# Side-chain replacements in a minibinder against a TerD domain

The starting design is a 69-residue helical minibinder that adopts no reliably predicted position on its target, a TerD domain-containing protein from Clostridia.

Target: MNKEIIKGNRYPLTSERPELENILVEFDYKVNQYMYKEGEFDISTAVFLTDNSGSITSYEDFLYKDNKSHSSGCVRINDREDKVYITISKIPQKIRKIFFAISLSEKSDILRFYDRFDYISMRIIDLDREDVMYTYIPNEKTGQNTEIIFGEMYRHNGEWKFNSNTEYTEGGLLNLGKMFGLGI

Starting design: GDSDAEADAIEDRLIRRLMEFEGLDDEDDVRRKLEALPMPSQNLFSEELLPPADAAALKRRRERRAAAQ

Predicted starting complex, target first:
Amino acid sequence: MNKEIIKGNRYPLTSERPELENILVEFDYKVNQYMYKEGEFDISTAVFLTDNSGSITSYEDFLYKDNKSHSSGCVRINDREDKVYITISKIPQKIRKIFFAISLSEKSDILRFYDRFDYISMRIIDLDREDVMYTYIPNEKTGQNTEIIFGEMYRHNGEWKFNSNTEYTEGGLLNLGKMFGLGI
Amino acid sequence: GDSDAEADAIEDRLIRRLMEFEGLDDEDDVRRKLEALPMPSQNLFSEELLPPADAAALKRRRERRAAAQ
Repeated sequence: MNKEIIKGNRYPLTSERPELENILVEFDYKVNQYMYKEGEFDISTAVFLTDNSGSITSYEDFLYKDNKSHSSGCVRINDREDKVYITISKIPQKIRKIFFAISLSEKSDILRFYDRFDYISMRIIDLDREDVMYTYIPNEKTGQNTEIIFGEMYRHNGEWKFNSNTEYTEGGLLNLGKMFGLGI
Repeated sequence: GDSDAEADAIEDRLIRRLMEFEGLDDEDDVRRKLEALPMPSQNLFSEELLPPADAAALKRRRERRAAAQ
């Protein structure tokens, strides 16, 4: 049954669905049309596969437009970057958390001070049953922030759960990656 | 154009911006670490730290050098 996610809460995944195997995380959004025309911005999906401290161990664990498929086969971003496919049984044991984020980059020098999105949403879907488990629509204004970290899938007592600990930041995809240990 | 001298100048700017971004002060070490990364990771740094035309120029040079091997 589709349930509404509220920020700052934890939601069961596998404990309520022991057969859950293939998850689709799907993003939907509408960009502020007063500020942007087609071609004036890019929206990138970022997925971080981390240890329990929230840190990636290599660049392979950072998924984005130029690295869309994890080597384990457990997570893949589609070409349009509006869908993330997760196969639970393929997730390596060292991976304890999976964070989902989006980043907006502007291709124009025009300075913009309005909210970038009219709305944005994320759905968590049991792909095999084609059944929406959760819908999350953050209701906070983005302001000058260009990145949204919606939350994380995480392991707890042998089960997978979702934590809607949403954070907003700016500084682009590279700064977002640095928060998860990307760097030289 | 895309001469090696022009790309070297762009790379020097990339290294300085990367040093500022990371808070590092050893230029030779930063160059070595950047060069050791897989090409998509090198492209990420240049695309995020440089103007688009400069990033594209470095990407083309990296692709040429990879193809020559």

All structures and changes in binding are computed, and none has been confirmed by measurement. Each trial makes replacements in the reference, the best binder so far, and is compared with it.

## Helix 3 and the end of helix 1

Trial 1 introduces L44F in helix 3, which is predicted to be advantageous and gives a new reference. Leu44 has no defined contacts for comparison, but Phe44 lies against target Phe62, Tyr64, Leu173, Leu174 and Leu182. A broad nonpolar ring plausibly suits this aromatic and aliphatic patch.

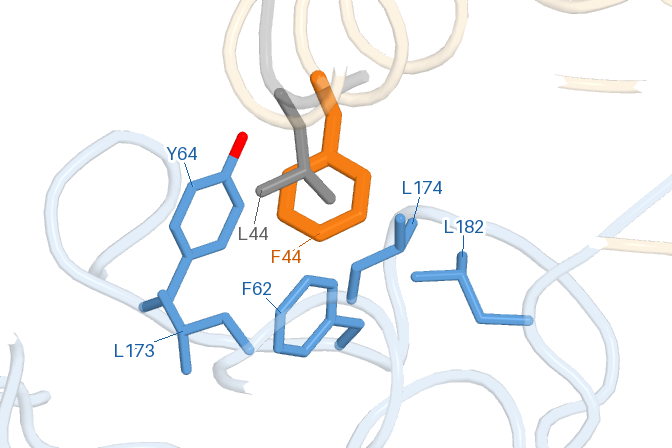
L44F beside target Phe62, Tyr64 and Leu182, with the old side chain gray, the new one orange and target residues blue. The close-ups each come from a single predicted structure, whose polar contacts are dashed; only those that persist from model to model count as bonds in the text.

In trial 2, E22F in helix 1 is predicted to bind far better and is retained. Glu22 forms a salt bridge with target Lys178 and touches Ile184, hydrogen bonding to its backbone. Phe22 instead rests against Lys178, Gly183 and Ile184, suggesting that nonpolar coverage outweighs those polar bonds. Binder Glu48 also gains a hydrogen bond to the target's Leu174 backbone.

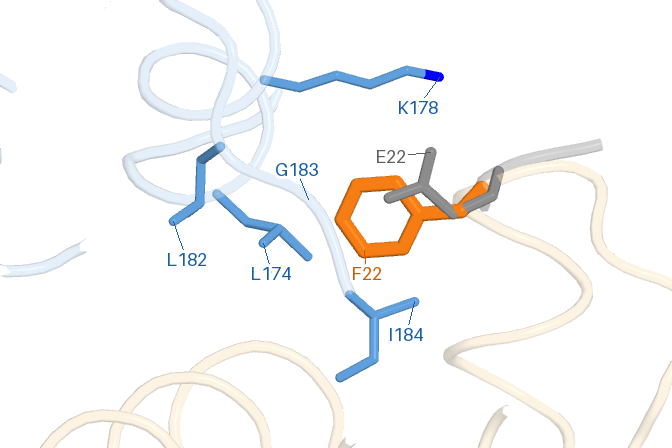
E22F with target Lys178, Gly183 and Ile184.

Trial 3, S41F + E48Q in helix 3, is predicted to be advantageous, and both carry forward. Ser41 touches only target Tyr59, whereas Phe41 also reaches Tyr64 and Asn67. Gln48 sheds the negative charge while preserving the contact and backbone hydrogen bond with target Leu174. The added aromatic contact may help, but the two effects cannot be separated.

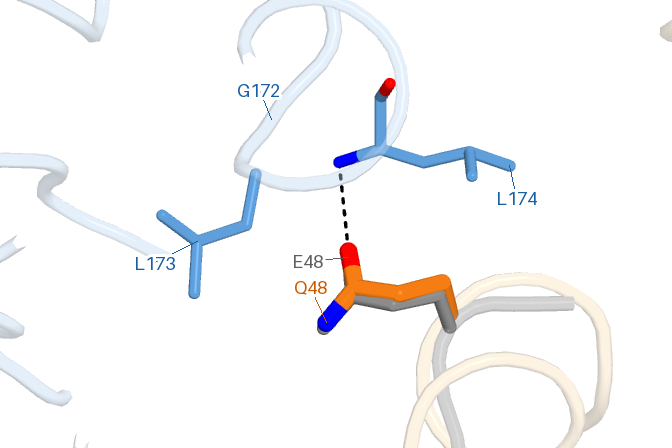
E48Q with target Gly172, Leu173 and Leu174.

With F41T + F44L, trial 4 is predicted to bind worse. Thr41 keeps target Tyr59 but gives up Tyr64 and Asn67, while Leu44 no longer reaches Leu174 or Leu182. The smaller side chains probably leave this surface less well covered.

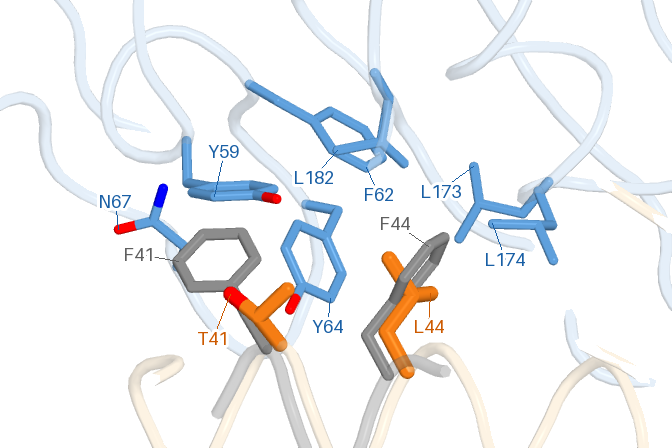
F41T + F44L with target Tyr59, Phe62, Tyr64 and Leu182.

Trial 5 pairs F22W with L37I, in the loop before helix 3, and is predicted to be severely damaging. Trp22 hydrogen bonds to the target's Leu182 backbone and stays against Gly183, but loses Phe22's contacts with Lys178 and Ile184. Binder Phe21 also loses its backbone hydrogen bond to Lys178. Ile37 touches target Tyr59 as Leu37 does, so the bulkier indole is the likelier cause, though it is not tested alone.

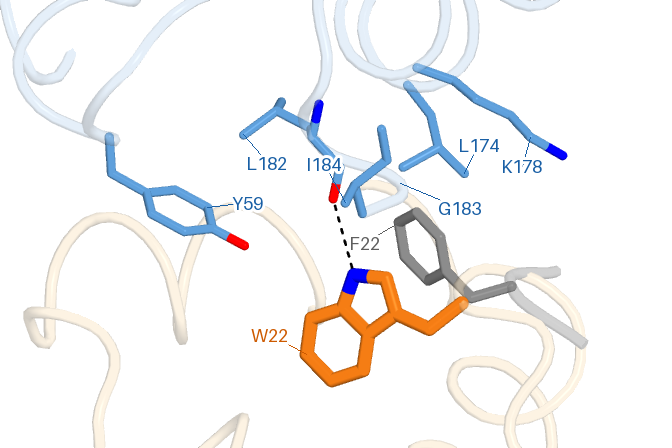
F22W with target Lys178, Leu182, Gly183 and Ile184.

F44L by itself, in trial 6, is predicted to bind worse. Leucine again meets target Phe62, Tyr64 and Leu173 while falling short of Leu174 and Leu182. Hydrophobicity alone thus seems insufficient without the reach of the ring.

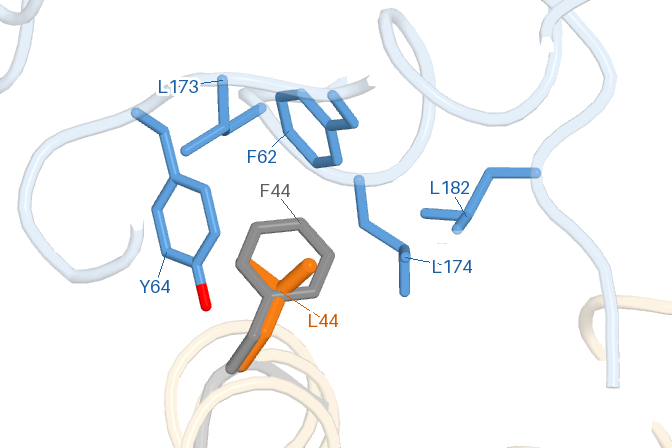
F44L with target Phe62, Tyr64, Leu173, Leu174 and Leu182.

Trial 7 makes Q48I, which is predicted to be damaging. Isoleucine still touches target Leu174 but cannot reproduce glutamine's hydrogen bond to its backbone. That loss, or the poorer fit of a branched side chain in a helix, may explain the result.

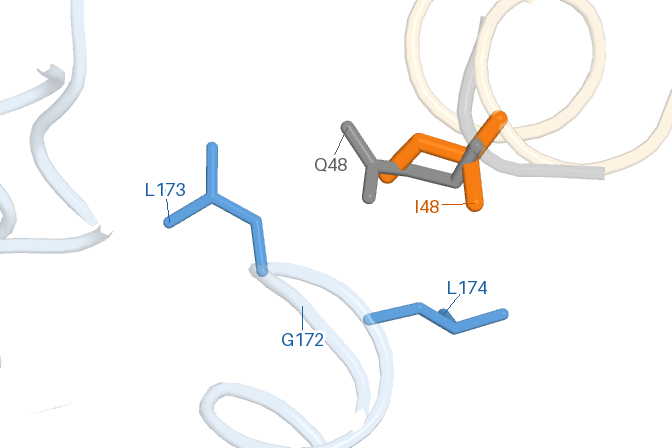
Q48I with target Leu173 and Leu174.

## Helices 1 to 3 and their connecting loops

In trial 8, K33Y + L49E is predicted to bind far worse. In the reference, Lys33 of helix 2 lies against target Ile184 and Leu49 of helix 3 against Leu174. The variant has no dependable placement, so its contacts explain nothing. A carboxylate beside Leu174 could be costly, as could a rigid ring at position 33.

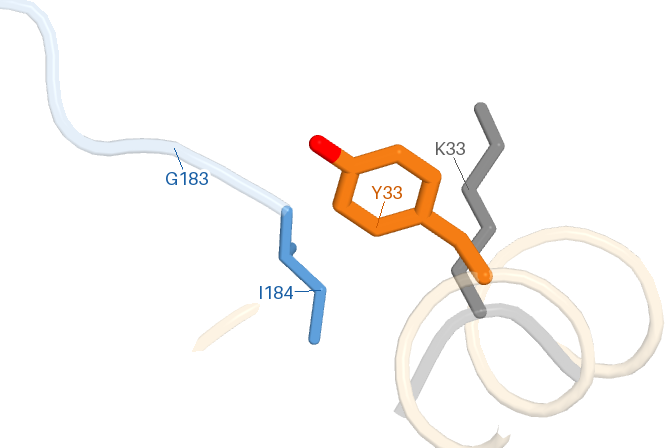
K33Y, laid onto the earlier design's pose, with target Gly183 and Ile184.

The L18Q + E47L pair of trial 9 is predicted to be damaging. Gln18 in helix 1 maintains contact with target Ile184, though with a more polar side chain. Glu47 in helix 3 has a salt bridge to target Lys65 and lies near the like-charged Asp66, whereas Leu47 makes no persistent target contact. Either replacement could be responsible.

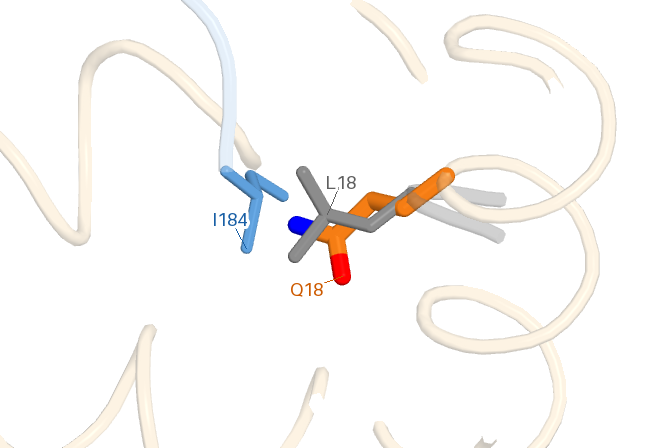
L18Q with target Ile184.

Trial 10, R13E + L37A, is predicted to bind better and becomes the reference. Position 13 in helix 1 has no lasting target contact before or after, and Ala37 still touches target Tyr59. Binder Phe41 gains target Phe62 and binder Phe45 gains Tyr59, while Glu47 loses its salt bridge. A smaller loop residue may let helix 3 settle more closely, although the charge reversal could also contribute.

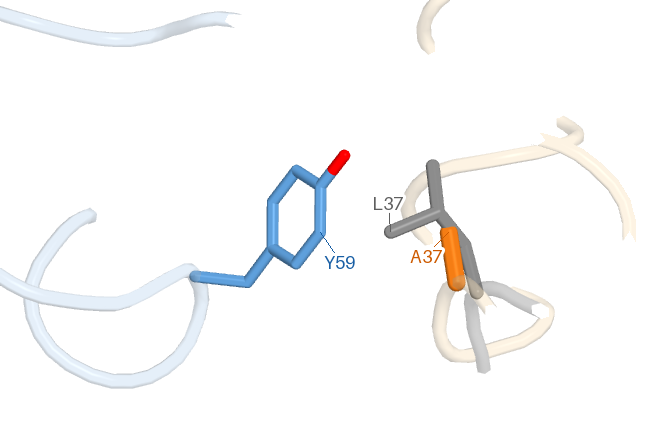
L37A with target Tyr59.

L34I in helix 2, trial 11, is predicted to be tolerated, with essentially unchanged binding, and is not retained. Both isomers contact target Ile184, which appears to accept either aliphatic shape here.

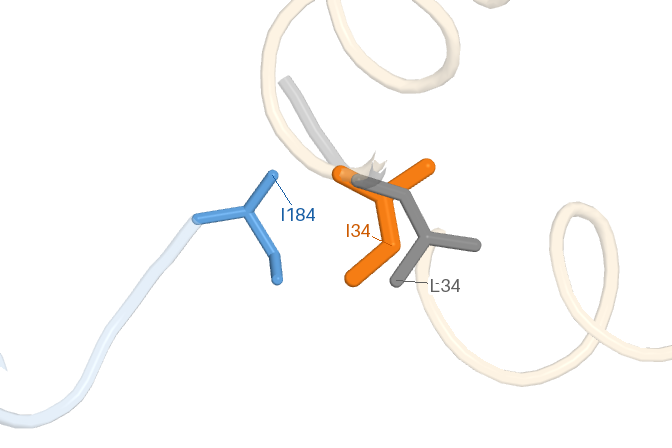
L34I with target Ile184.

For trial 12, F21Y + F41Y, the prediction is worse binding. In helix 1, Tyr21 keeps target Leu174 and Lys178 but loses Phe21's contact with Asn175 and backbone hydrogen bond to Lys178. Tyr41 preserves the ring contacts and adds hydrogen bonds to target Asn67 and the Tyr59 and Phe62 backbones. Elsewhere, binder Gln48 loses its bond to Leu174. The new bonds may not repay these losses and the cost of removing water from the hydroxyls.

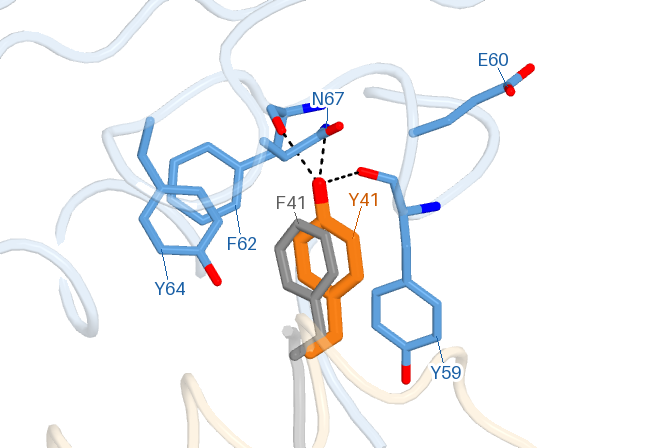
F41Y with target Tyr59, Phe62, Tyr64 and Asn67.

Trial 13 combines A37I + F45H and is predicted to be damaging. Ile37 adds target Ile184 to its Tyr59 contact. In helix 3, Phe45 lies among target Tyr59, Leu174, Leu182 and Ile184, whereas His45 exchanges these contacts for hydrogen bonds to Tyr59 and the Gly183 backbone. Lost nonpolar burial is a plausible cause, but added bulk at position 37 may share responsibility.

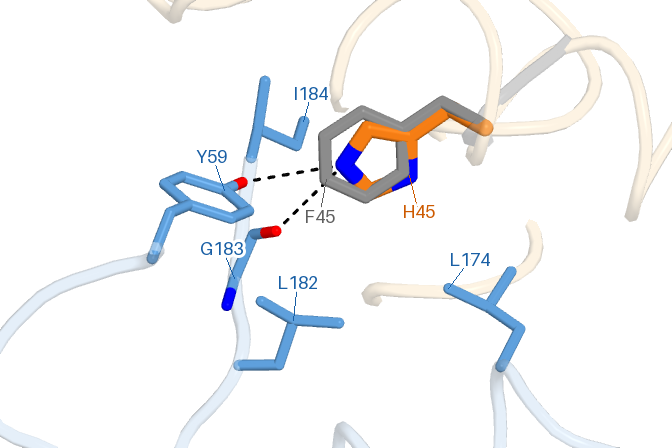
F45H with target Tyr59, Leu174, Leu182, Gly183 and Ile184.

In trial 14, L24Q + P40I is predicted to be tolerated without benefit, so the reference stands. Loop position 24 only grazes target Ile184 either way. In helix 3, Ile40 touches target Asn67 instead of Asp66 and keeps Pro40's backbone hydrogen bond to Tyr64, which needs no particular side chain. Binder Gln48 loses its bond to Leu174, so that bond is not always decisive.

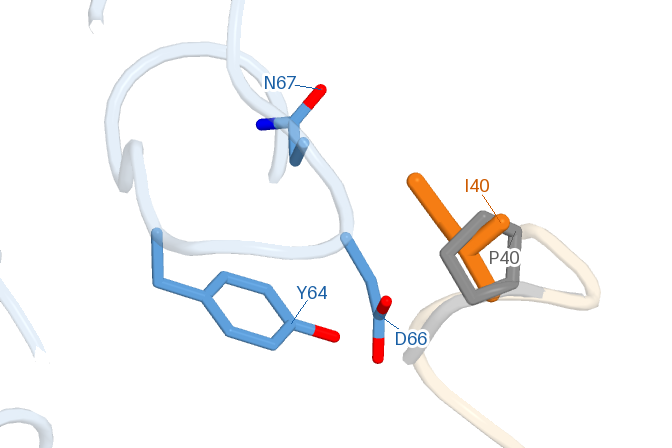
P40I with target Tyr64, Asp66 and Asn67.

## The binder face opposite Tyr59, Tyr64 and Leu174

Trial 15, F22L + F44P, is predicted to bind far worse, and the binder no longer docks convincingly. It removes the Phe22 ring from target Lys178 and Leu182 to Ile184, and the Phe44 ring from the patch around Phe62. Proline, lacking an amide hydrogen, may also distort helix 3.

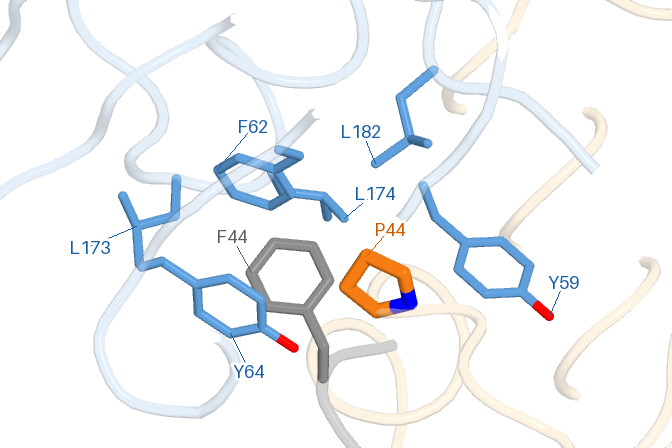
F44P with target Phe62, Tyr64, Leu173, Leu174 and Leu182.

L34K + A37R, in trial 16, is predicted to be severely damaging. Leu34 against target Ile184 and Ala37 against Tyr59 both become long, positively charged residues. The variant's position is too uncertain to assign contacts, but crowding and burial of charge are possible causes.

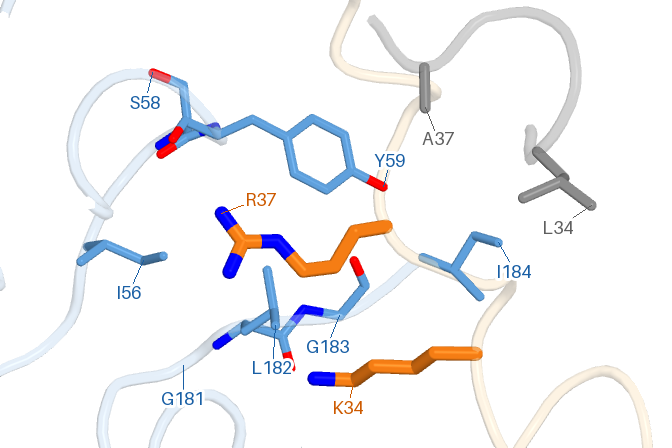
L34K + A37R, laid onto the earlier design's pose, with target Tyr59 and Ile184.

With Q48L, trial 17 is predicted to bind worse. Leu48 touches target Leu173 as well as Leu174 but forfeits Gln48's backbone hydrogen bond. Since helix-compatible leucine fares worse just as isoleucine does, the missing polar group is a better explanation than branching.

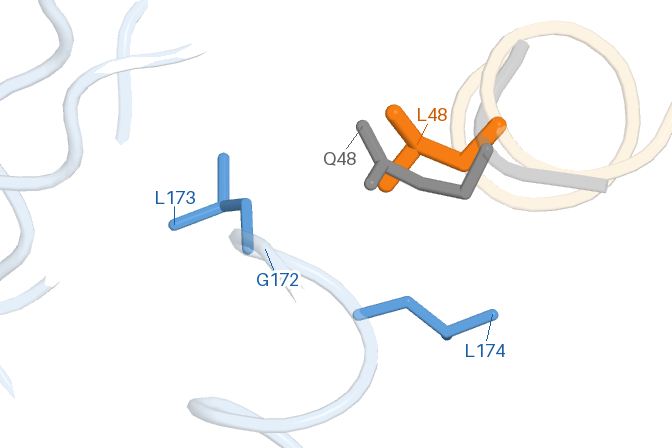
Q48L with target Gly172, Leu173 and Leu174.

Trial 18 makes F41Y + F44E and is predicted to bind far worse. Tyr41 again hydrogen bonds to target Asn67 and the Tyr59 and Phe62 backbones. Glu44 gains a salt bridge to target Lys65, but approaches Asp66 and abandons Phe62, Leu174 and Leu182. Placing a charge on this hydrophobic patch probably accounts for much of the loss.

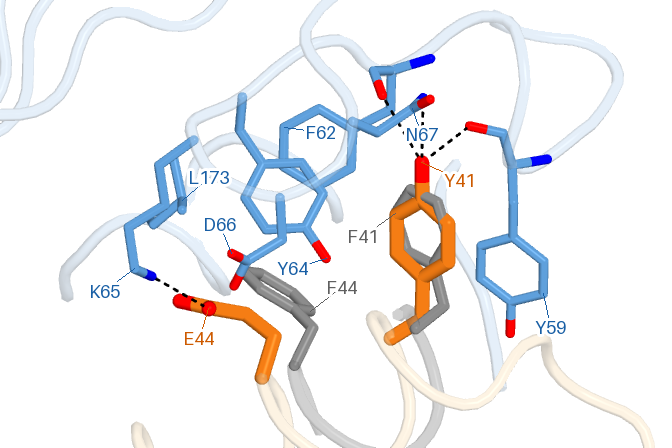
F41Y + F44E with target Phe62, Tyr64, Lys65 and Asp66.

## The complete interface

The best design is that of trial 10, carrying R13E + E22F + L37A + S41F + L44F + E48Q. It has a confidently modelled interface and is predicted to bind far better than the start.

Final design: GDSDAEADAIEDELIRRLMEFFGLDDEDDVRRKLEAAPMPFQNFFSEQLLPPADAAALKRRRERRAAAQ

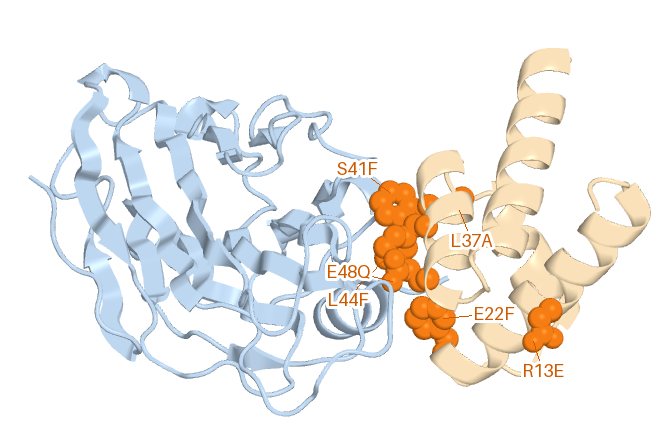
The final complex, with the target pale blue, the binder pale orange and side chains that differ from the start as orange spheres.

The predictions favor an interface carried by phenylalanines. Binder Phe41, Phe44 and Phe45 cover the surface from target Tyr59, Phe62 and Tyr64 to Leu174 and Leu182, while Phe21 and Phe22 flank target Lys178 and extend toward Leu174 and Ile184. Single replacements support positions 22 and 44, whereas the evidence for 21, 41 and 45 comes from pairs.

Around these rings, the predictions favor a polar residue such as glutamine at binder position 48, able to hydrogen bond to the target's Leu174 backbone. Leucine or isoleucine suits position 34, and, less certainly, a small residue suits 37 and a nonpolar one 49. Positions 24 and 40 appear permissive. The changes to avoid are shrinking the rings, adding charge against the hydrophobic surface and trading nonpolar contact for extra polar bonds. Tryptophan at position 22 and proline at 44 also appear unfavorable, although each is tested only in a pair.